Side-chain changes in a minibinder against P53 and DNA damage-regulated protein 1

A tryptophan on a β-strand is the most distinctive residue of the site studied here, a patch of strands and flanking helices on P53 and DNA damage-regulated protein 1 from Chlamydomonadales. The binder is an 88-residue miniprotein. All structures and outcomes are computed, with designs compared by interface score and none tested by experiment.

Target sequence: MGTTMLKLQDALSETERLGERFLDVRAQMVALDKQRQENREALTAVRKQQDDKVWLQRGSTGLWKLPKQRAIEHLEQDQKHIDQQLDELTRELKKLTALLADKGAGPAVGPGMLNAMLHLRDTEAERDSDDEDD

Starting binder: SRRRRAVVIIPGRGSSSSAADLWRLQQAVARIAARSPGGLSPVDTLSALVRRFAPGNIVKLGEDDDDEEVLAGPDLPAFVAAVEEEAR

In silico complex, binder last:
Amino acid sequence: MGTTMLKLQDALSETERLGERFLDVRAQMVALDKQRQENREALTAVRKQQDDKVWLQRGSTGLWKLPKQRAIEHLEQDQKHIDQQLDELTRELKKLTALLADKGAGPAVGPGMLNAMLHLRDTEAERDSDDEDD
Amino acid sequence: SRRRRAVVIIPGRGSSSSAADLWRLQQAVARIAARSPGGLSPVDTLSALVRRFAPGNIVKLGEDDDDEEVLAGPDLPAFVAAVEEEAR
């Protein structure tokens, strides 16, 4: 009887931990998508600039005047890194969704929320037949 | 409505107050550039404002004037306020 109660406590704690991670991953993806959109707008603006130099934000309080072509390269490299991070987080979100559904916690996150998160990736049929490793 | 050309580009997220400060800066620089009798671009206008209101904060990253310049460590709210007053 005591072993069964310990297993139940462990399962509930794990479910809560997975749910917290799910929400954290979702928040990171929203922030990265916003940054990606801001970079896209910046690239459009830099390419339209008549001068051969531009000012960019550097950190929270700094400004960086640099050649236009180097600003484009910096922004494009940042976009590549953001895309890589979004891909990693999307894979993690799929794993968390499956684990939470397996524990019966899908309703706790909300079916509309889960469907919305999955539809951020509706252009990507990511299921290989044999990709169950972590 | 005035279309802002990129004179200051925000490639990522700062704090909410930093983003608001940079937006205000961009608008003020655009207003100053638009009324400049010499027709300075917004990029050159900001360069002149930095030299005027934050001259001790410029760090050059190269040997030539065409190299990169960094405005390091300014009091951003105070700098923005000074530029906005000039834009009035």
């Amino acid at each position: 009887m005591g072993t069964t109660m310990l297993k139940l406590q462990d399962a509930l704690s794990e479910t809560e931990r997975l749910g917290e991670r799910f929400l954290d991953v979702r928040a990171q993806m929203v922030a990265l998508d916003k940054q990606r959109q801001e970079n896209r707008e910046a690239l459009t603006a830099v390419r339209k600039q008549q001068d051969d130099k531009v000012w960019l934000q550097r950190g929270s309080t700094g400004l960086w005047k640099l050649p236009k072509q180097r600003a484009i390269e910096h922004l494009e490299q940042d976009q590549k890194h953001i895309d890589q991070q979004l891909d990693e987080l999307t894979r993690e979100l799929k794993k968390l969704t499956a684990l939470l559904a397996d524990k019966g916690a899908g309703p706790a996150v909300g079916p509309g929320m889960l469907n919305a998160m999955l539809h951020l990736r509706d252009t990507e049929a990511e299921r290989d037949s044999d990709d169950e490793d972590d | 409505s005035r279309r802002r050309r990129a004179v200051v580009i925000i490639p990522g997220r700062g704090s909410s107050s930093s983003a608001a400060d940079l937006w205000r800066l961009q608008q003020a620089v655009a207003r100053i550039a638009a009324r400049s009798p010499g027709g300075l671009s917004p990029v050159d206008t900001l360069s002149a404002l930095v030299r005027r209101f934050a001259p001790g904060n410029i760090v050059k990253l190269g040997e030539d004037d065409d190299d990169e310049e960094v405005l390091a460590g300014p009091d951003l709210p105070a700098f923005v306020a000074a530029v906005e007053e000039e834009a009035r």

That tryptophan, the target's W55, meets V43, L46 and V50 of the binder's second helix. A loop near the binder's N-terminus runs alongside the target's W55 to Q57, while its second strand pairs with the target's L63 to K65. Each step mutates the parent, meaning the best design so far, and is compared with it.

1. V70->R, in the binder's second strand, is inferior by the score. The valine rests against the target's R58 and W64, whereas the arginine variant cannot be placed reliably on the target. A positive charge beside R58, replacing a compact nonpolar group, is a plausible cause. The parent is retained.

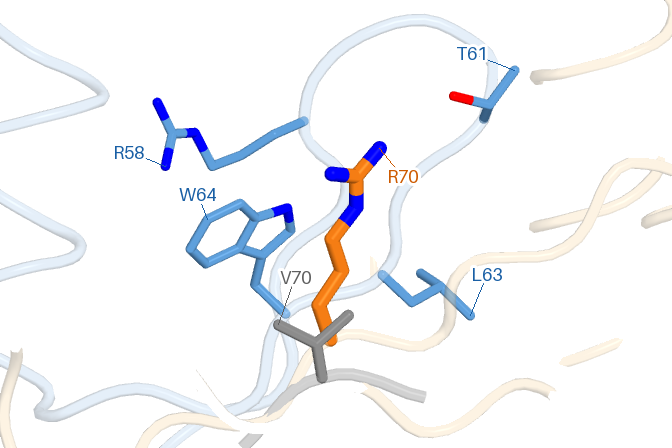
V70->R near the target's R58, T61, L63 and W64, with the old side chain gray, the new one orange and target residues blue. Each close-up shows one of several predicted models, with close polar atoms joined by dashes; the discussion ignores those that don't recur across predictions.

2. At the same position, V70->L leaves the score essentially unchanged. Leucine contacts the target's R58 and W64 just as valine does, so the site appears to accept a slightly larger aliphatic group without rewarding it. Valine stays.

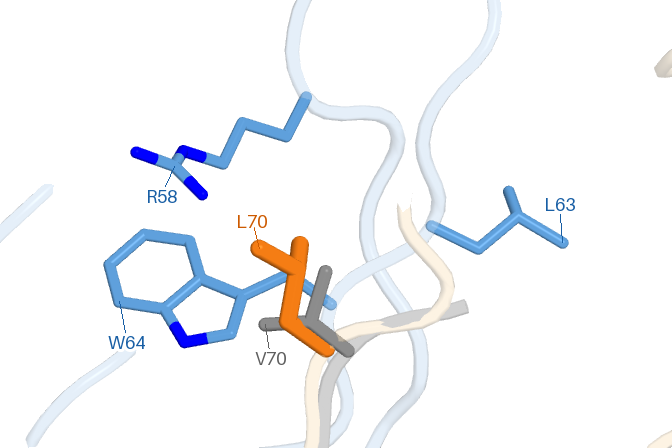
V70->L beside the target's R58, L63 and W64.

3. S41->K and E68->K together score about level with the parent. Loop residue 41 trades its hydrogen bond to the target's D51 for a glancing contact. Strand residue 68 loses the target's W64, L66 and R70 and takes over the backbone pairing with K65 from the binder's E69, suggesting that the strand slips. The binder's V70 also loses its contacts, but a new salt bridge from its D66 to the target's K53 may help compensate. Neither mutation is kept.

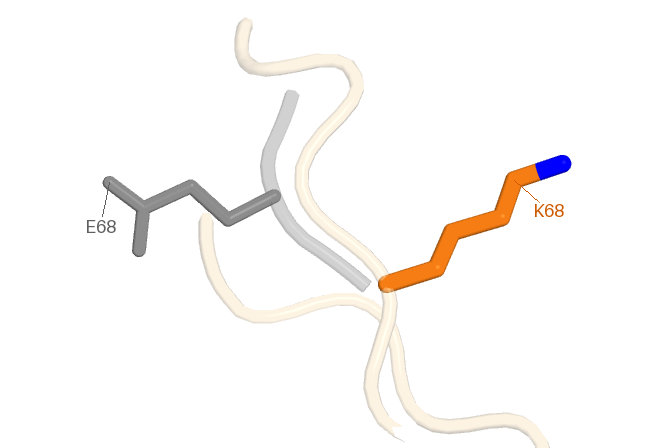
E68->K, with the old binder laid onto the new pose and no target residue close enough to be drawn.

4. Combining V43->T and L46->E in the second helix gives an inferior score. In the parent both residues lie against the target's W55, and V43 also touches D51; the variant has no dependable binding mode. Polar groups probably make a poor cover for the indole ring, although this step cannot divide the blame. The parent stands.

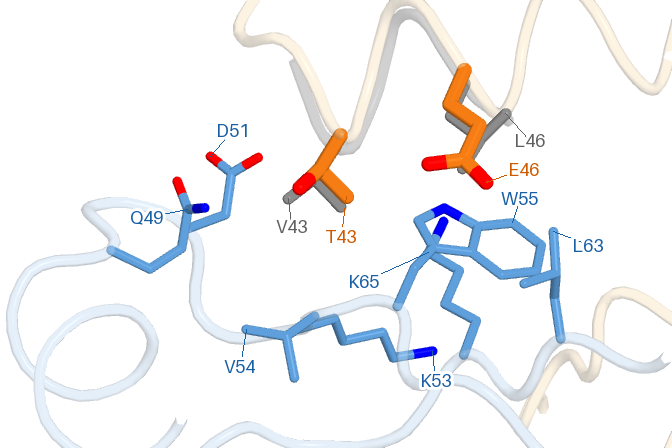
V43->T and L46->E, laid onto the parent's pose, near the target's D51, K53, W55 and L63.

5. With S18->T and E68->Q, the design is superior by the score. Threonine preserves the loop's hydrogen bond to the backbone of the target's S60. Glutamine keeps the hydrogen bond to the target's W64 and the contact with L66, but gives up the salt bridge to R70, which therefore seems dispensable. The binder's V8 also reaches the target's A45. These small changes do not clearly explain the gain, and both mutations pass into the new parent.

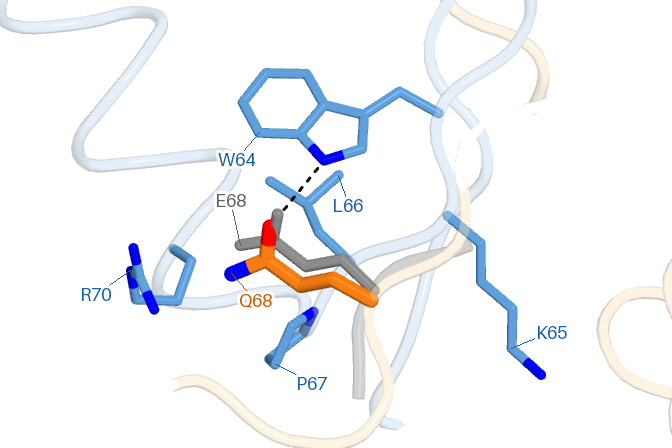
E68->Q among the target's W64, K65, L66, P67 and R70.

6. The loop mutations P11->K and D67->L prove inferior by the score. Lysine, like the proline, only grazes the target. Leucine abandons a salt bridge with the target's K53 and settles against W64 and L66, which the binder's Q68 no longer contacts. The binder's T18 also loses its hydrogen bond to the target's S60. The new nonpolar contact seems to displace useful interactions, and both mutations are dropped.

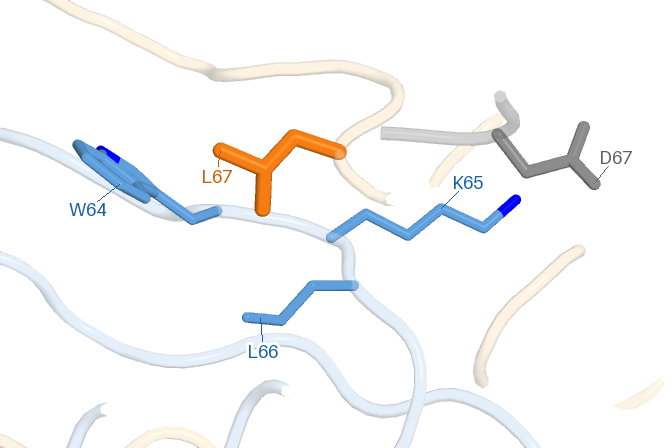
D67->L near the target's W64, K65 and L66, with the old binder laid onto the new pose.

7. D66->P with D67->P is far inferior by the score. In the parent, D66 has no lasting target contact and D67 forms the salt bridge with the target's K53. With two prolines, the modelled complex becomes uncertain. Besides removing charge, they restrict the backbone just before the second strand and may prevent it from pairing. The parent is unchanged.

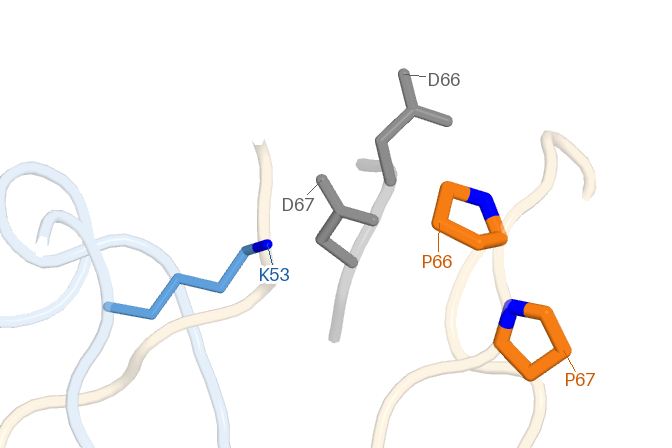
D66->P and D67->P, laid onto the parent's pose, near the target's K53.

8. The score rates P42->Y with L71->F as far inferior. P42, in the second helix, only brushes the target's D51, while L71 meets the target's L63 through both backbone and side chain. No trustworthy placement emerges for the variant. Losing proline may disturb the start of the helix, or either ring may crowd its surroundings; the two effects cannot be separated. Neither mutation is adopted.

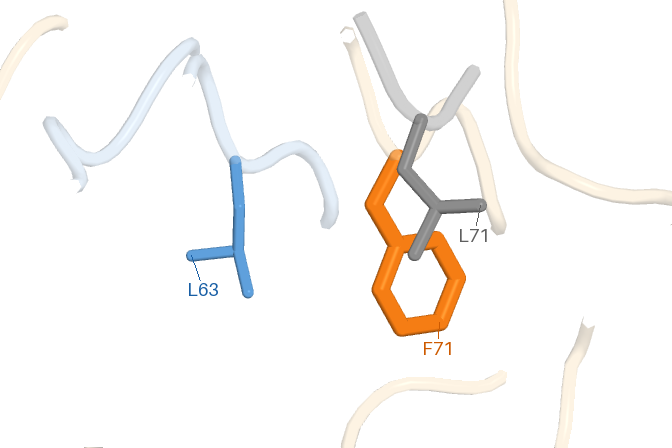
L71->F next to the target's L63.

9. The single mutation I10->K, in the N-terminal loop, is superior by the score. In the parent's model, this isoleucine lies on the target's A42, V46 and L56 and pairs with the backbone of W55 and Q57. Lysine instead forms a salt bridge with the target's E38. Meanwhile the binder's I9 gains contact with the target's A42, and V8 moves from A45 to Q57 and L63. The loop apparently shifts so that neighbouring residues supply the nonpolar contacts while lysine adds a complementary charge. This variant becomes the parent.

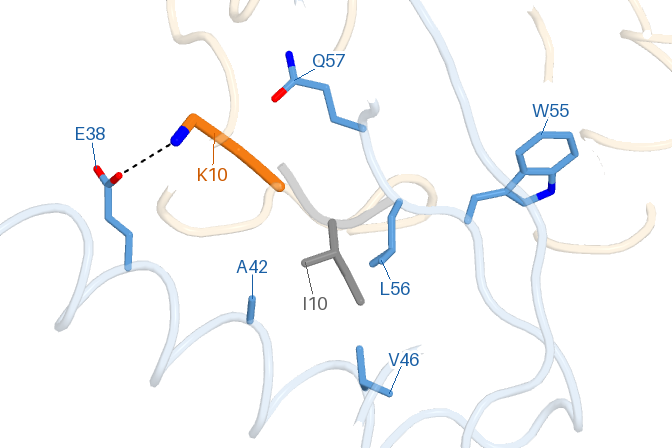
I10->K with the target's E38, A42, V46, W55, L56 and Q57.

10. G14->A, D67->E and L71->Y jointly yield a superior score. Alanine turns a marginal loop contact with the target's Q57 into a close one. Glutamate retains the backbone hydrogen bond to the target's K53, and tyrosine retains both interactions with L63, showing that an aromatic ring can fit here. The binder's P11 gains the target's L56 and its S15 pairs with the backbone of G59, although its T18 loses a hydrogen bond to Q57. A better-seated loop may explain the gain, but no mutation is isolated. All three are carried forward.

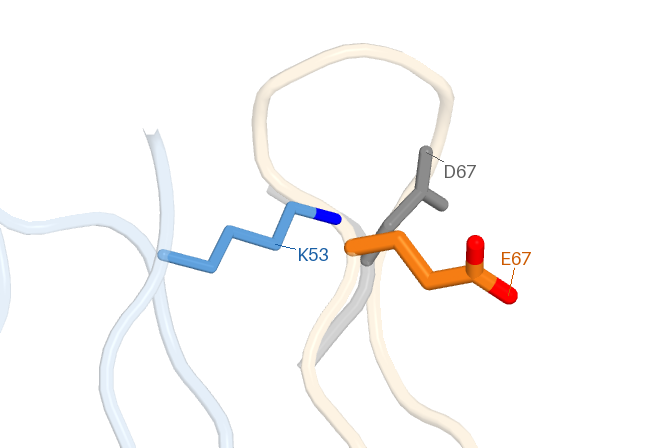
D67->E beside the target's K53.

11. A variant bearing L46->I, Q68->D and V70->W is inferior by the score. Isoleucine still touches the target's W55, but the shorter aspartate loses glutamine's hydrogen bond to W64. The new tryptophan leaves the target's W64 for W55, which the binder's V50 no longer reaches. Backbone hydrogen bonds to the target's K53 and K65 also disappear, suggesting that the strand is pulled out of position. The parent is kept.

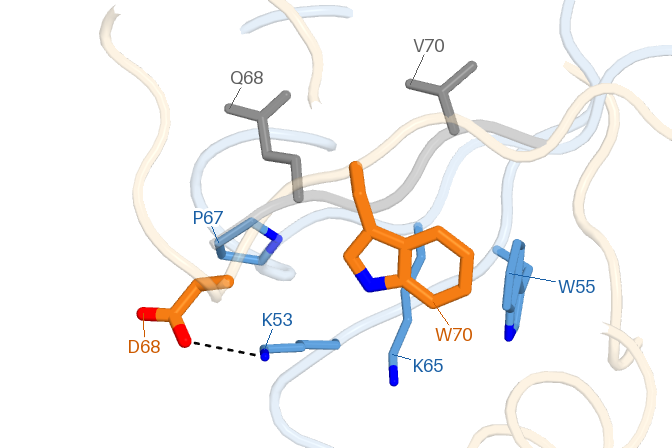
Q68->D and V70->W near the target's K53, W55, K65 and P67, with the old binder laid onto the new pose.

12. In the N-terminal loop, G12->H, A14->V and S17->A make the design inferior by the score. Histidine touches the target's G59 but forfeits glycine's backbone hydrogen bond to N39. Valine stays on Q57, and alanine loses a faint contact with S60. The binder's K10, P11 and R13 lose their links to the target's E38, L56 and D78, respectively, so the added bulk probably reshapes the loop. None of the three is kept.

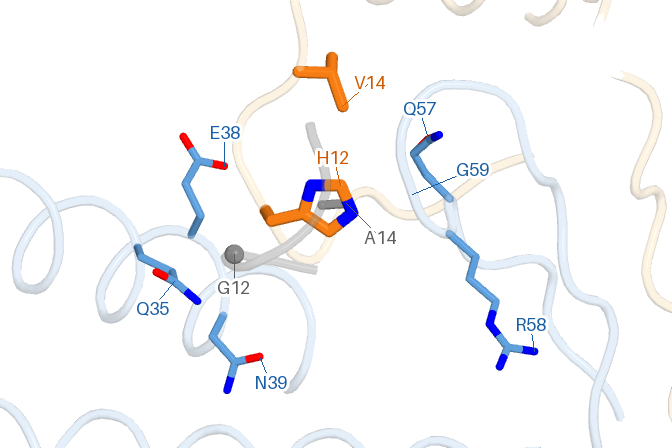
G12->H and A14->V near the target's E38, N39, Q57, R58 and G59.

13. A6->N, P11->Q and G12->Q, in the same loop, are far inferior by the score. Residue 6 remains marginal to the target's Q49. Q11 makes new hydrogen bonds to the target's Q57, H74 and D78, but loses proline's contact with L56. Q12 loses the bond to the target's N39, and the salt bridge from the binder's K10 again breaks. Extra hydrogen bonds seem unable to replace the shape that proline and glycine provide. The parent remains.

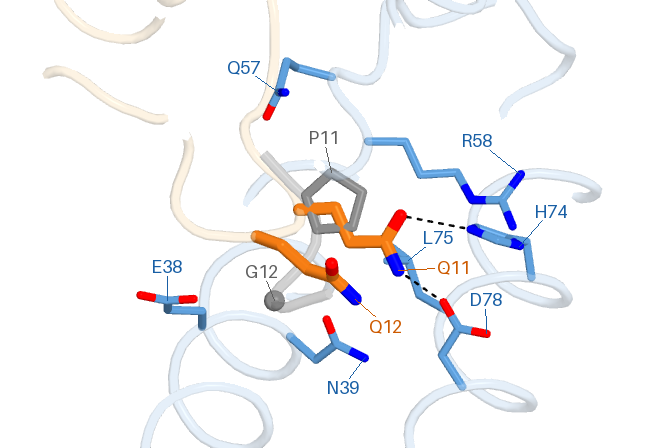
P11->Q and G12->Q near the target's E38, N39, Q57, H74, L75 and D78.

14. A far inferior score follows from G12->S, V43->Y and E69->K. The mutations affect three separate contacts: the loop's hydrogen bond to the target's N39, the helix's fit against D51 and W55, and the strand's pairing with K65. The variant's position on the target is unresolved. Tyrosine may be too large, lysine may repel K65, and serine may strain the loop. All are discarded.

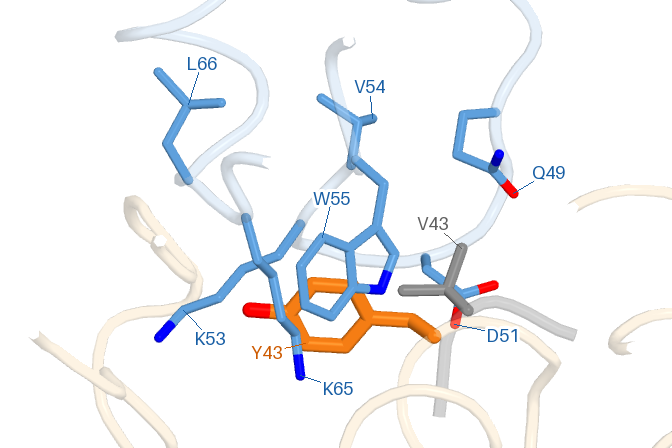
V43->Y, laid onto the parent's pose, near the target's D51, K53, W55 and K65.

15. L22->Y, E67->Q and Q68->I are likewise far inferior by the score. Tyrosine, in the first helix, keeps the target's Q57 and adds L63, while Q67 keeps the backbone bond to K53. Isoleucine touches the target's W64 and L66 but cannot accept glutamine's hydrogen bond. That loss, and the removal of negative charge near the target's K53, may contribute, but the contacts do not account for so large a drop. The parent is retained.

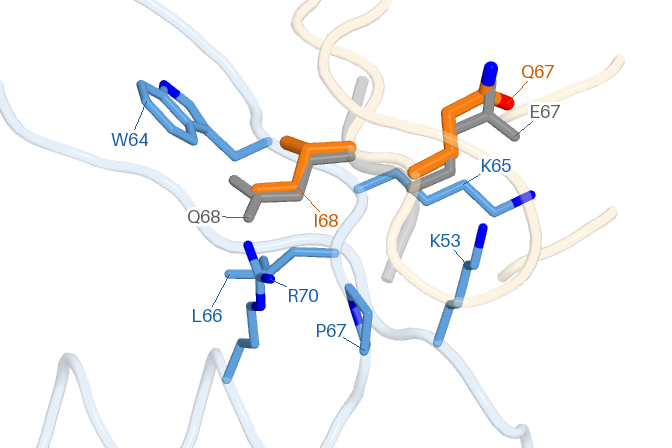
E67->Q and Q68->I near the target's K53, W64, K65 and L66.

16. On its own, D44->H in the second helix is far inferior by the score. The aspartate sits near the like-charged D51 of the target, but also forms a salt bridge with K65. Histidine scarcely reaches either, and the N-terminal loop shifts, with P11 losing the target's L56 and L75. The salt bridge appears to be worth more than the nearby repulsion costs, and aspartate stays.

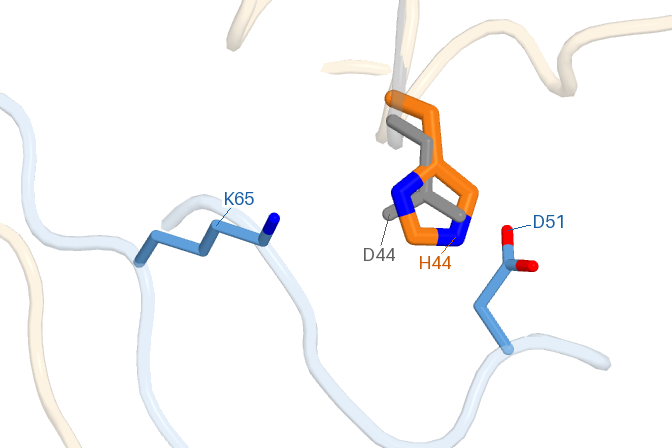
D44->H near the target's D51 and K65.

17. By the score, S47->L in the same helix is far inferior. Serine hydrogen-bonds to the target's K65, whereas the leucine variant finds no convincing placement. Leucine lacks the hydroxyl and probably needs more room than is available beside the target's W55 and K65. Serine is kept.

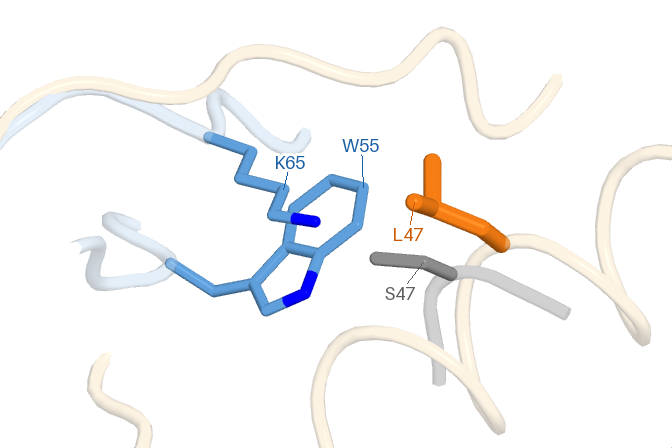
S47->L, laid onto the parent's pose, near the target's W55 and K65.

18. L46->E, now made alone, is far inferior by the score. Leucine lies against the target's W55, and with glutamate the complex can no longer be modelled with confidence. The likely cause is the cost of burying a charge against the ring. This mutation could by itself explain the result of step 4, leaving the effect of V43->T unknown. The parent stands.

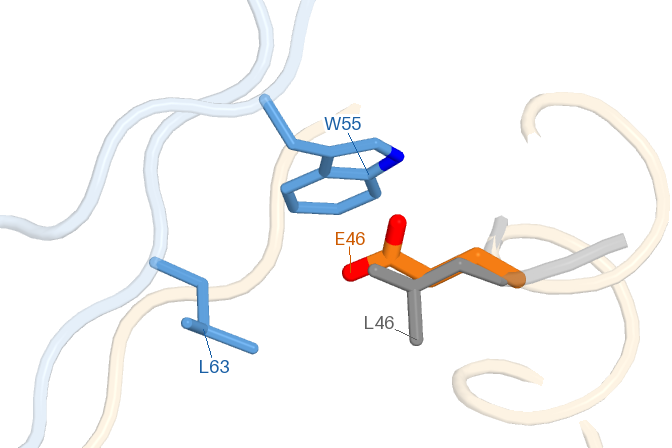
L46->E, laid onto the parent's pose, near the target's W55 and L63.

The best design is the product of step 10, carrying I10->K, G14->A, S18->T, D67->E, E68->Q and L71->Y. It is far superior to the start by the score, and its interface is predicted with confidence.

Final binder: SRRRRAVVIKPGRASSSTAADLWRLQQAVARIAARSPGGLSPVDTLSALVRRFAPGNIVKLGEDDDEQEVYAGPDLPAFVAAVEEEAR

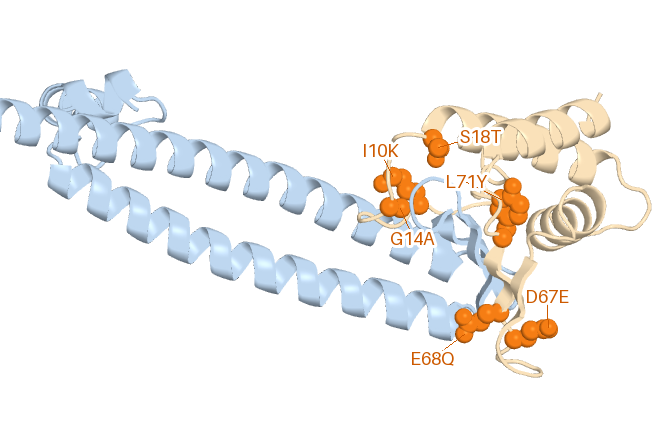
The final complex, with the target pale blue, the binder pale orange and side chains that differ from the start as orange spheres.

Against the target's W55, the predictions favor aliphatic side chains at binder positions 43, 46 and 50, and disfavor a negative charge at 46. Beside this patch they favor aspartate at 44 and a small hydroxyl-bearing residue at 47, both engaging the target's K65. Single replacements at 44, 46 and 47 each carry a large predicted cost.

In the N-terminal loop, the favored arrangement places the binder's I9 on the target's A42, V46 and L56, a lysine at 10 to meet E38, and alanine at 14 against Q57. Proline at 11 and glycine at 12 appear worth preserving, although they are only ever changed alongside other residues.

Along the second strand, the predictions favor intact backbone pairing with the target's L63 and K65, a hydrogen-bonding side chain such as glutamine at binder position 68, and valine or leucine at 70 against the target's W64. Tyrosine is accommodated at 71. They weigh against arginine at 70, consecutive prolines before the strand, and new contacts gained by displacing the strand or the loop.